The surface covered by this binder, on a bacterial HAD-IIIA family hydrolase, was built mostly of loops. Tryptophans and other greasy side chains lay across it, interspersed with arginines. The binder was a helical miniprotein of 91 residues, and a script chose its mutations, making each variant from the best design so far, the parent sequence. Nothing was measured at the bench: the structures and outcomes all came from computational prediction.

Target sequence: MHPLCPDLYCRSLSELDFSILARQGRVHICLDLDNTIALRESFEPAEGVPESLDRARREGHVQAFCLVSNIIWGRHRRQRLEHFSRILGIPHFYGALLWNRKPSPRPFREAMRMMGSEPRTTAIVGDQIFTDVAGGKKLGLYTVLVQPLGPDHWTTFWSGRRRQESAILESSGMRLHPKDPPPPDPHP

Starting binder: MKEREEYIRKSLSKEVKTKEDAEDFLAMMLALILSGASGDLYQEEEDKIFDLSVLIKFVQEERGLTKEDIKEALKEAKKIIEEELKKYLKQ

Predicted complex (target, then binder):
């Protein structure tokens, strides 16, 4: 098993079964924003995300969420983070700058402090192995990788990191869970 | 390099709509470079220099930044670094 292989690999945040995490004692959840909750630049969460998070809280699988986002470009990205905090009902958030960005453990230490959690009760859900999974593993968090919702920023696109991530998953035999997407609702 | 510049300019056109956006974006890019915190984004120095050159050209040609605006973005970048360093040292 590659040391950066995530503990769980899902198609999307809305398909993540939070009861799996809860059975592992992981009831405090750090959430990446870009390509996990929403497309880059969007102020709208991806379809199904708000309902999924609400259900996880209502059903008792999650005690708290914290948004953890790397702020690389533009001050408006902090306003966007605050917006998602408000509309998703997640009062805890951390916008990481410069050397404090993931995969630094600092954003996750701050998230745990805000949620009142510890590593063994905490998970990270994000779309990038080299930031979200790597940072979480430095602290012993449960790590969940999701497929990105949309296109990458050019620094990621030209980095070759997506090819490296695919190699890690393949060499570790990591498969999507659930393997098949849930059937569509026959009566929308 | 032509493909890379075209991709960057297309992305910048979507992200950086106004002169104010361009000033902020440039300040953040300069902060990232000057702070030395760009190693997770750039493995090669040439790519970093190339992308900065594309950004500077874009903000001048497409968003109307002057040389004085670029000097102000540099001052702002230094402020961003100082503020973030203070947070880091308090931990």
């Amino acid at each position: 098993m590659h040391p950066l292989c995530p503990d769980l690999y899902c198609r999307s945040l809305s398909e993540l079964d939070f009861s799996i995490l809860a059975r592992q004692g992981r009831v405090h959840i750090c959430l990446d924003l870009d390509n996990t909750i929403a497309l880059r630049e969007s102020f709208e969460p991806a379809e199904g995300v708000p309902e999924s998070l609400d259900r996880a809280r209502r059903e008792g699988h999650v005690q708290a969420f914290c948004l953890v986002s790397n702020i690389i470009w533009g001050r408006h990205r902090r306003q966007r983070l605050e917006h998602f905090s408000r509309i998703l009902g997640i009062p805890h958030f951390y916008g990481a700058l410069l050397w404090n960005r993931k995969p630094s453990p600092r954003p996750f230490r701050e998230a745990m402090r805000m949620m009142g959690s510890e590593p063994r009760t905490t998970a990270i859900v994000g779309d990038q192995i080299f930031t979200d999974v790597a940072g979480g593993k430095k602290l012993g968090l449960y790590t969940v990788l999701v497929q990105p919702l949309g296109p990458d920023h050019w620094t990621t696109f030209w980095s070759g990191r997506r090819r490296q991530e695919s190699a890690i998953l393949e060499s570790s035999g990591m498969r999507l869970h659930p393997k098949d997407p849930p059937p569509p609702d026959p009566h929308p | 390099m032509k493909e890379r510049e075209e991709y960057i300019r297309k992305s910048l056109s979507k992200e950086v709509k106004t002169k104010e956006d361009a000033e902020d974006f440039l300040a953040m890019m300069l902060a990232l470079i000057l702070s030395g915190a760009s190693g997770d984004l750039y493995q090669e120095e040439e790519d970093k220099i190339f992308d900065l050159s594309v950004l500077i050209k874009f903000v001048q040609e497409e968003r109307g930044l002057t040389k004085e605006d670029i000097k102000e973005a540099l001052k702002e970048a230094k402020k961003i670094i100082e503020e973030e360093l203070k947070k880091y040292l308090k931990q």

In the starting model, the binder's first helix lay against the target's Trp154, Phe157 and Trp158. Its second helix crossed the target's Ile72 to His76, the following loop reached Arg101 and Thr155, and its fourth helix met the target's Leu97, Leu98 and Trp99.

The first variant paired Asp40 to Leu with Leu41 to Arg and was predicted to be strongly deleterious. In the binder's loop, Asp40 had formed a salt bridge with the target's Arg101 and a backbone hydrogen bond to its Arg161, while Leu41 had rested on the target's Ile72 and Thr155. The variant could not be placed reliably. Removing an acid and adding a base near arginines plausibly spoiled the charge match, though either mutation could have been responsible.

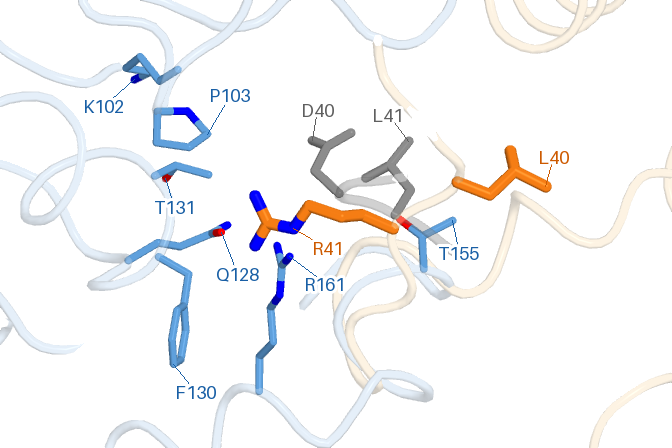
Asp40 to Leu and Leu41 to Arg, overlaid on the parent's pose near the target's Thr155 and Arg161, with old side chains gray, new ones orange and target residues blue. Throughout, dashed lines are the polar contacts of just the one model drawn; the text follows the consensus of the predictions, so the two can differ.

Leu41 to Phe with Asp51 to Phe was predicted to be neutral. Phe41 only grazed the target's Arg101, Thr155 and Trp158. On the third helix, Phe51 lay against the target's Trp154, to which the aspartate had hydrogen bonded. Gains and losses elsewhere may have offset each other, and the starting sequence remained the parent.

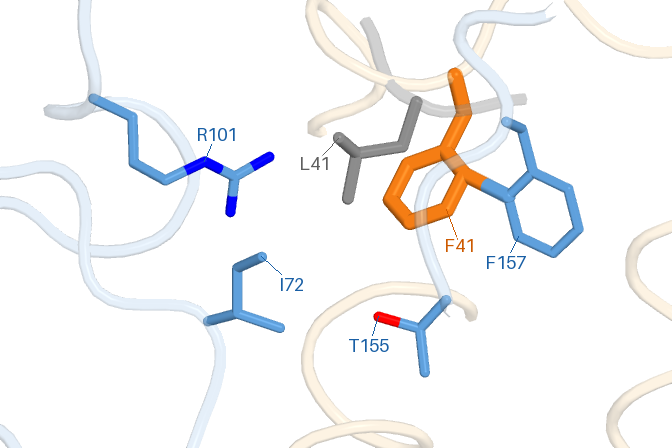
Leu41 to Phe, with the target's Ile72, Arg101, Thr155 and Phe157.

Phe25 to Leu with Gln43 to Met was expected to hurt badly. Phe25, on the second helix, had touched both Trp73 and Trp154 of the target, whereas Gln43, in the loop, had only brushed the target's Ser159. No dependable pose emerged. Losing a ring that linked two tryptophans seemed the likelier cause, but it was not tested alone.

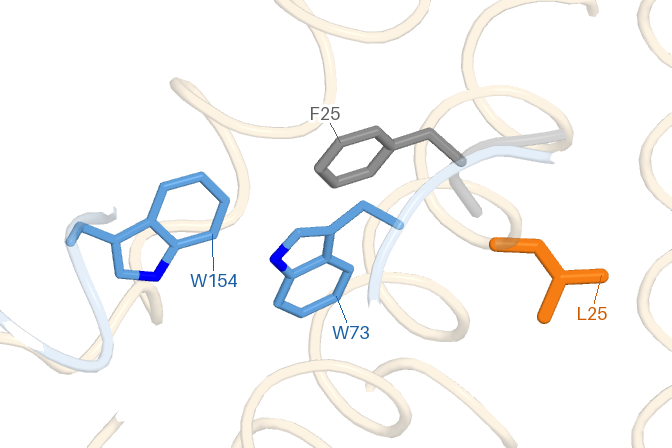
Phe25 to Leu, overlaid on the parent's pose beside the target's Trp73 and Trp154.

Met28 to Gly was predicted to stabilize the complex. This second-helix methionine had leaned on the target's Ile72 and Trp73, which glycine scarcely reached. However, the binder's Met29 now met Ile72, and its Glu15 gained hydrogen bonds to the target's His153 and Trp154. Glycine usually costs a helix some stability, but here removing the side chain may have let the neighbors settle more favorably. This variant became the parent sequence.

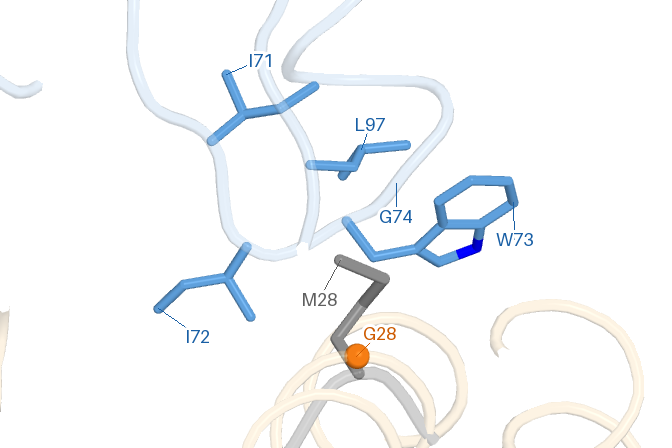
Met28 to Gly, facing the target's Ile72, Trp73 and Gly74.

Next door, Met29 to Phe was predicted to make no real difference. The ring kept the contact with the target's Ile72 and also reached Trp154, but the binder's Asp40 lost its hydrogen bond to the target's Asn70, and its Tyr42 left Thr155. The extra packing apparently came at a price, and the parent kept its methionine.

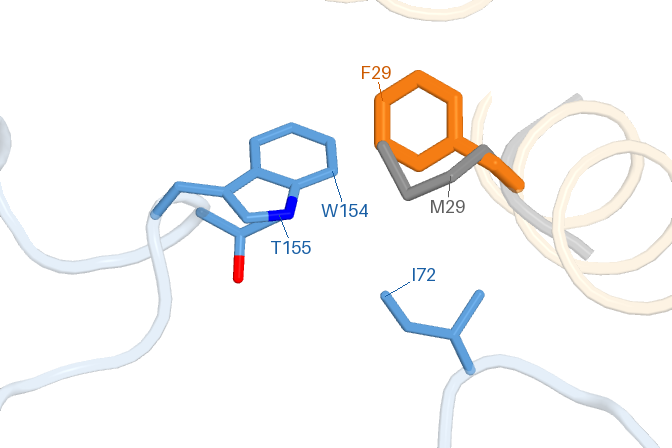
Met29 to Phe, with the target's Ile72, Trp154 and Thr155.

Asp51 to Phe, this time alone, was predicted to be deleterious. Both side chains lay against the target's Trp154, so the ring found no new partner, and the binder's Leu41 lost touch with the target's Thr155. The earlier neutral result had involved a different parent and a second mutation, so it was no guarantee that phenylalanine was harmless here.

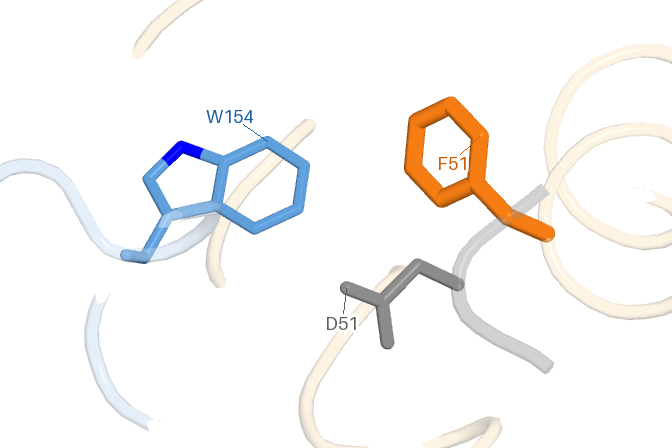
Asp51 to Phe, next to the target's Trp154.

Leu41 to Ile with Gln43 to Asn was predicted to destabilize the complex severely. Both loop residues formed hydrogen bonds involving the target's Trp158, and position 41 gave up Thr155. Meanwhile, the binder's Tyr7, Phe25 and Leu32 lost their packing on the target's Trp154, Ile72 and Arg101, respectively. The loop's new bonds seem to have been poor compensation for those wider losses.

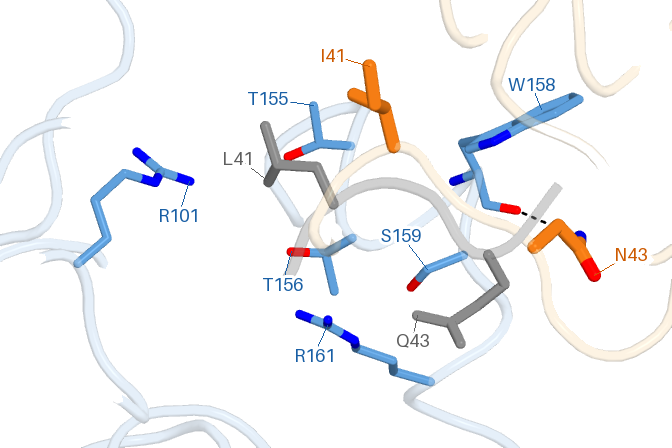
Leu41 to Ile and Gln43 to Asn, near the target's Thr155, Trp158 and Arg161.

Glu15 to Tyr with Gln43 to Glu was expected to hurt. On the first helix, Glu15 had made a salt bridge with the target's Arg77 and hydrogen bonds to its His153 and Trp154, despite sitting near the like-charged Glu41. Tyrosine traded these for packing on the target's Arg40 and Glu41. Glu43 did gain a salt bridge with the target's Arg161, but the lost polar network probably mattered more.

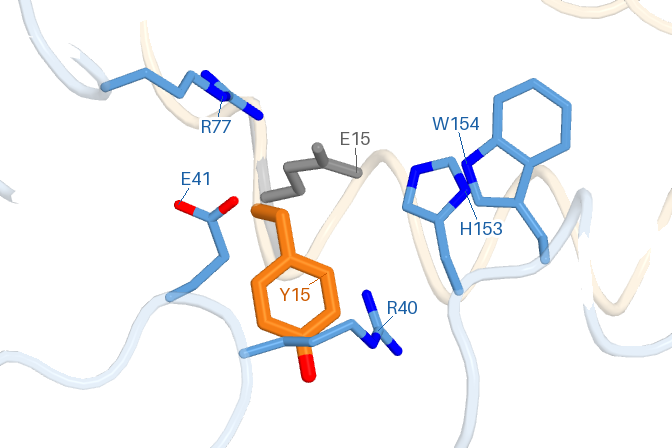
Glu15 to Tyr, among the target's Arg40, Glu41, Arg77, His153 and Trp154.

Glu3 to Gln with Glu15 to Asp was also predicted to be deleterious. Position 3, early in the first helix, only skimmed the target's Trp158 either way. Asp15 paired with the target's Arg40 and stayed near its Glu41, but no longer engaged Arg77, His153 or Trp154. Since aspartate keeps the charge and is one carbon shorter, this suggested that reach mattered at position 15.

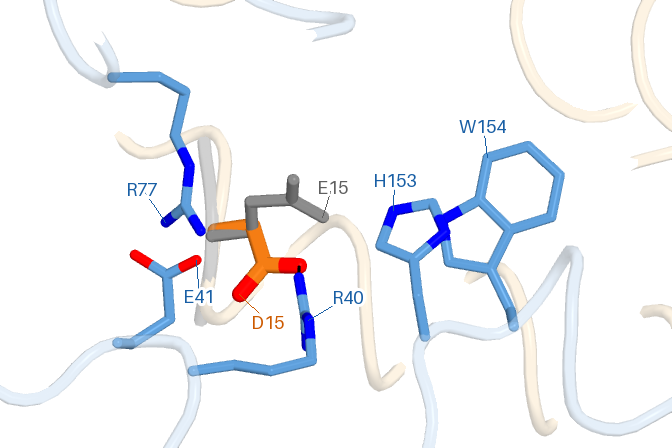
Glu15 to Asp, with the target's Arg40, Glu41, Arg77, His153 and Trp154.

Ala37 to Leu with Leu85 to Met was predicted to destabilize the complex. Position 37 in the loop still touched the target's Leu98 and Trp99, and position 85 on the fourth helix still touched Trp99. Elsewhere, the binder's Leu32 parted from the target's Arg101, and hydrogen bonds from the binder's Asp40 and Glu15 to Asn70 and Trp154 disappeared. The new side chains may have displaced their neighbors without finding new partners themselves.

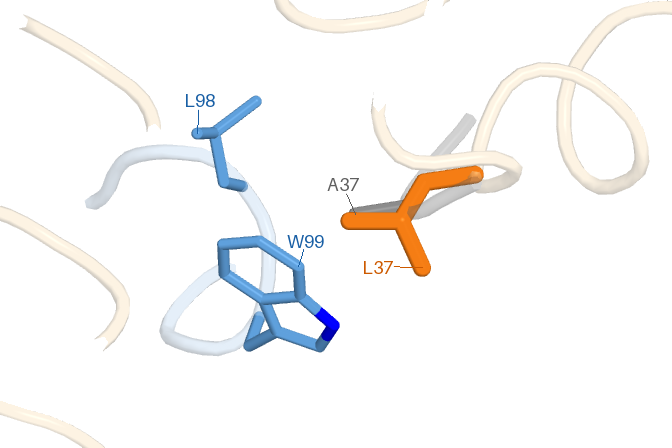
Ala37 to Leu, against the target's Leu98 and Trp99.

For Asp21 to Phe, the predicted effect was strongly deleterious. The aspartate, on the second helix, had been at the edge of contact with the target's His76. Phenylalanine packed against it, but the whole binder shifted: its Tyr7 and Phe25 came off the target's Trp154, and its Leu32 came off Arg101. A bulky ring here apparently could not be accommodated in the original pose.

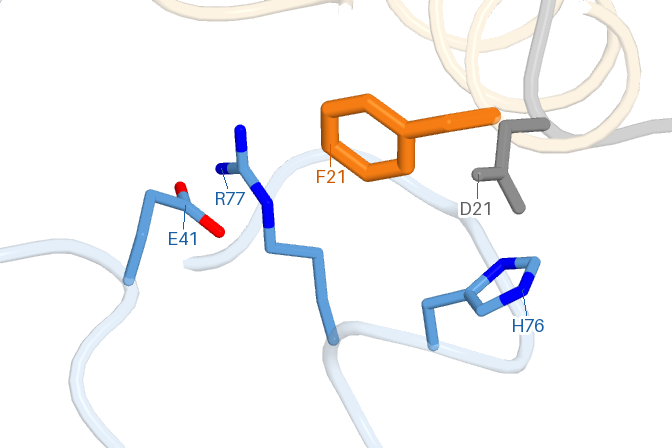
Asp21 to Phe, near the target's Glu41, His76 and Arg77.

Met29 to Gln with Ile80 to Trp was expected to hurt. The polar glutamine hardly touched the target's Ile72, and on the fourth helix Trp80 met the target's Gly74, where isoleucine had met Trp73. The binder's Phe25 also left Ile72, and its Glu15 lost both hydrogen bonds. Thinner cover over this greasy patch was a plausible cause, though the two mutations could not be separated.

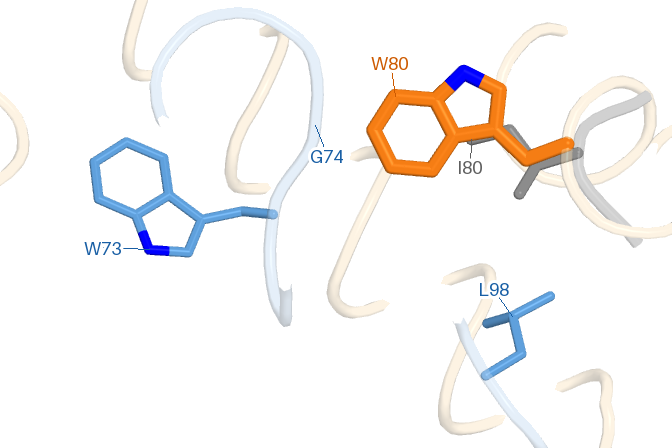
Ile80 to Trp, with the target's Trp73, Gly74 and Leu98.

Ile8 to Trp with Gln43 to Asp was predicted to be deleterious. On the first helix, tryptophan contacted the target's Trp154 just as isoleucine had, while Asp43 held no lasting contact. The binder's Phe25, Asp40 and Tyr42 lost their links to the target's Ile72, Asn70 and Thr155. Either the added bulk or the altered loop could have unsettled the fit.

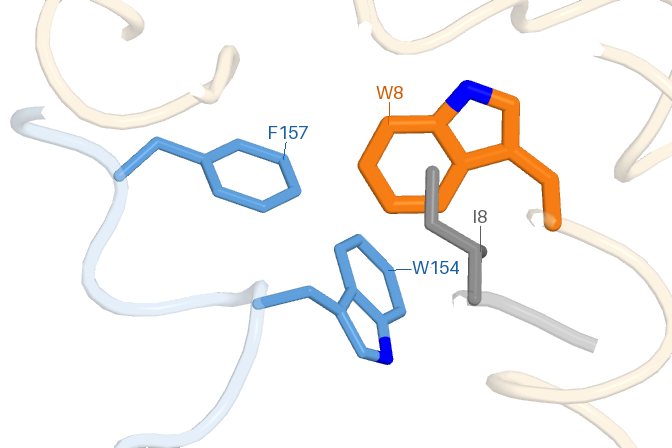
Ile8 to Trp, beside the target's Trp154 and Phe157.

Combining Tyr7 to Phe with Glu84 to Arg was predicted to destabilize the complex greatly. Tyr7, on the first helix, had nestled among the target's Trp154, Phe157 and Trp158, and Glu84, on the fourth, had lain along its Leu97 and Leu98. The variant had no credible binding pose. Reversing a charge was more drastic than removing a hydroxyl, but this pair alone could not show which mattered.

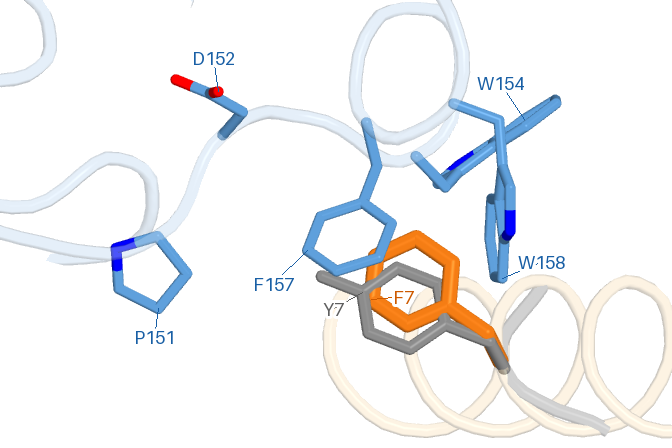
Tyr7 to Phe, overlaid on the parent's pose among the target's Trp154, Phe157 and Trp158.

Ile8 to Leu with Ala37 to Leu was expected to hurt. Both positions kept their target partners, but the binder's Leu12 left the target's Trp154. As in the earlier Leu37 variant, the binder's Leu32 and Asp40 lost their contacts with the target's Arg101 and Asn70. That repetition hinted that the loop sat better with a small residue at 37.

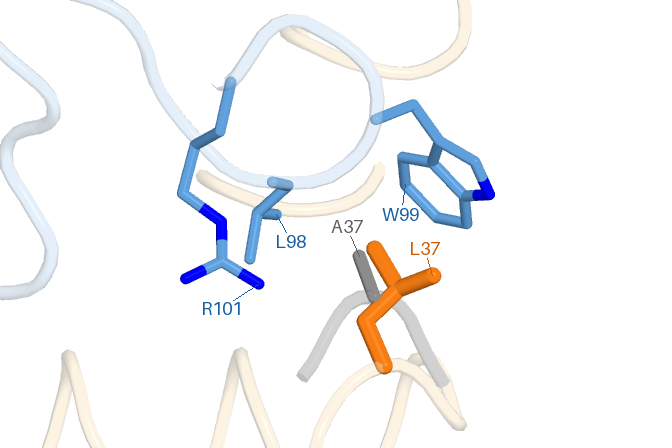
Ala37 to Leu, with the target's Leu98, Trp99 and Arg101.

Asp24 to Glu with Ile70 to Leu was predicted to be beneficial. On the second helix, Asp24 had touched the target's Gly74, whereas the longer glutamate lay against its Trp73 and formed a salt bridge with its Arg75. Position 70, on the fourth helix, had no consistent target contact before or after. The added reach offered the readiest explanation, although an effect of Leu70 within the binder remained possible. Both mutations entered the parent sequence.

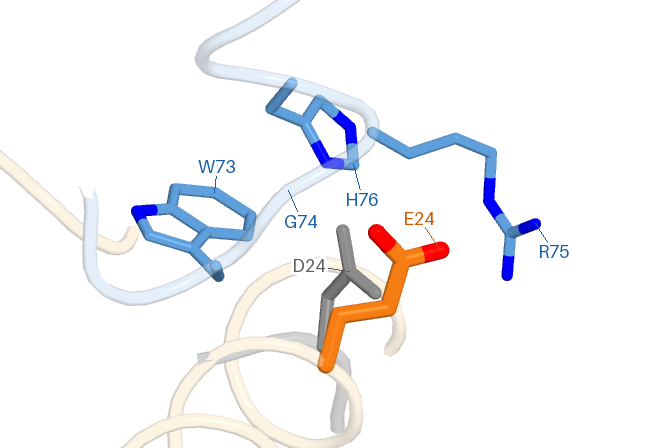
Asp24 to Glu, alongside the target's Trp73, Gly74, Arg75 and His76.

Val16 to Ile with Glu84 to Arg was predicted to be highly deleterious. Val16, in the loop after the first helix, had no stable target partner, while Glu84 had been resting on the target's Leu97, Leu98 and Trp99. Again no trustworthy pose was found. Arg84 was common to two such results, perhaps because a long, positive side chain suited a greasy patch on an arginine-rich surface poorly.

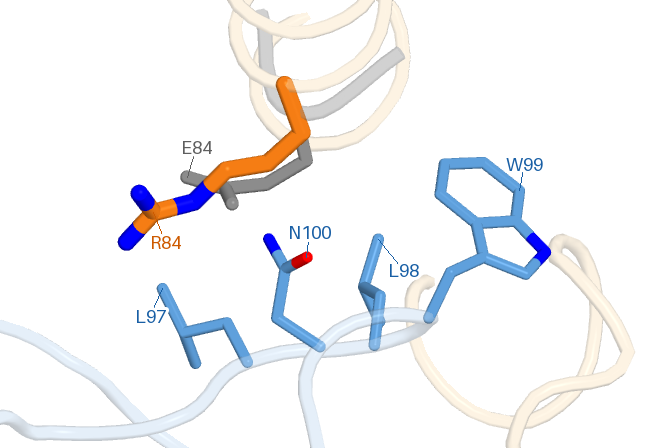
Glu84 to Arg, overlaid on the parent's pose by the target's Leu97, Leu98, Trp99 and Asn100.

Val16 to Ile with Ser53 to Gly was expected to help. Ile16 just brushed the target's Arg77, and position 53, on the third helix, remained without a steady contact. The binder's Glu24 and Glu76 gained packing on the target's Gly74 and Trp73, while its Glu15 lost the salt bridge to Arg77. These small shifts did not clearly explain the gain. Both mutations were kept, and the tolerance of Ile16 here cast further suspicion on Arg84.

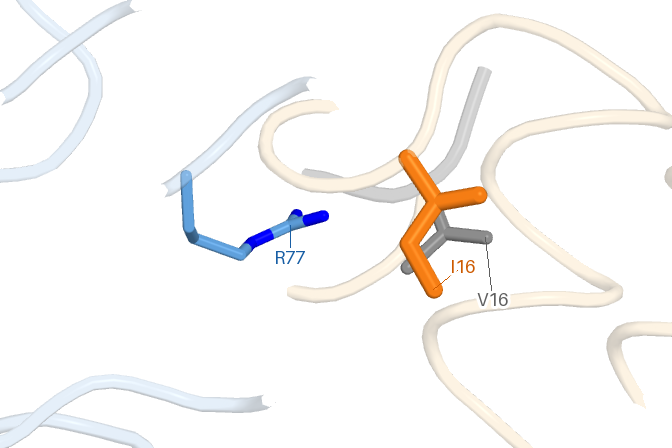
Val16 to Ile, near the target's Arg77.

That variant was the best overall, carrying Val16 to Ile, Asp24 to Glu, Met28 to Gly, Ser53 to Gly and Ile70 to Leu. It was predicted to be a large improvement on the start, with a confidently modelled interface.

Final binder: MKEREEYIRKSLSKEIKTKEDAEEFLAGMLALILSGASGDLYQEEEDKIFDLGVLIKFVQEERGLTKEDLKEALKEAKKIIEEELKKYLKQ

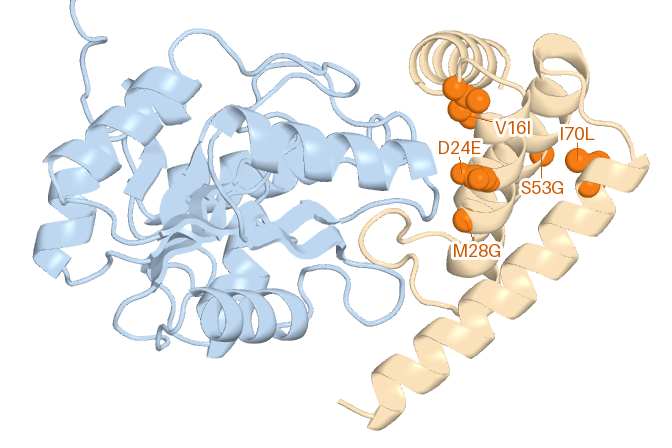
The final complex, with the target pale blue, the binder pale orange and side chains that differ from the start shown as orange spheres.

Taken together, the predictions favored close hydrophobic cover for the target's exposed tryptophans. The binder's Tyr7, Ile8, Leu12 and Phe25 gathered around the target's Trp154, with Asp51 alongside. Its Phe25 and Met29 covered the target's Ile72, and its Ile80 met Trp73. Its Leu32, Ala37, Glu84, Leu85 and Tyr88 covered the target's Leu98 and Trp99 patch. The models preferred glycine to methionine at binder position 28, the only gain traced to a single mutation, and accepted either methionine or phenylalanine at 29.

Around that packing, the predictions favored acids of suitable length: binder Glu15 for the target's His153 and Trp154, Asp21 for Arg77, Glu24 for Arg75, and Asp40 for Arg101 and Asn70. They disfavored phenylalanine as a lone change at binder position 21 or 51. With less certainty, since these mutations came in pairs, they also argued against arginine at 84, extra bulk at 37, losing the ring at 25, and most changes to the loop from 40 to 43. On this surface, a new contact tended not to pay in the models when it pulled the binder away from those it already had.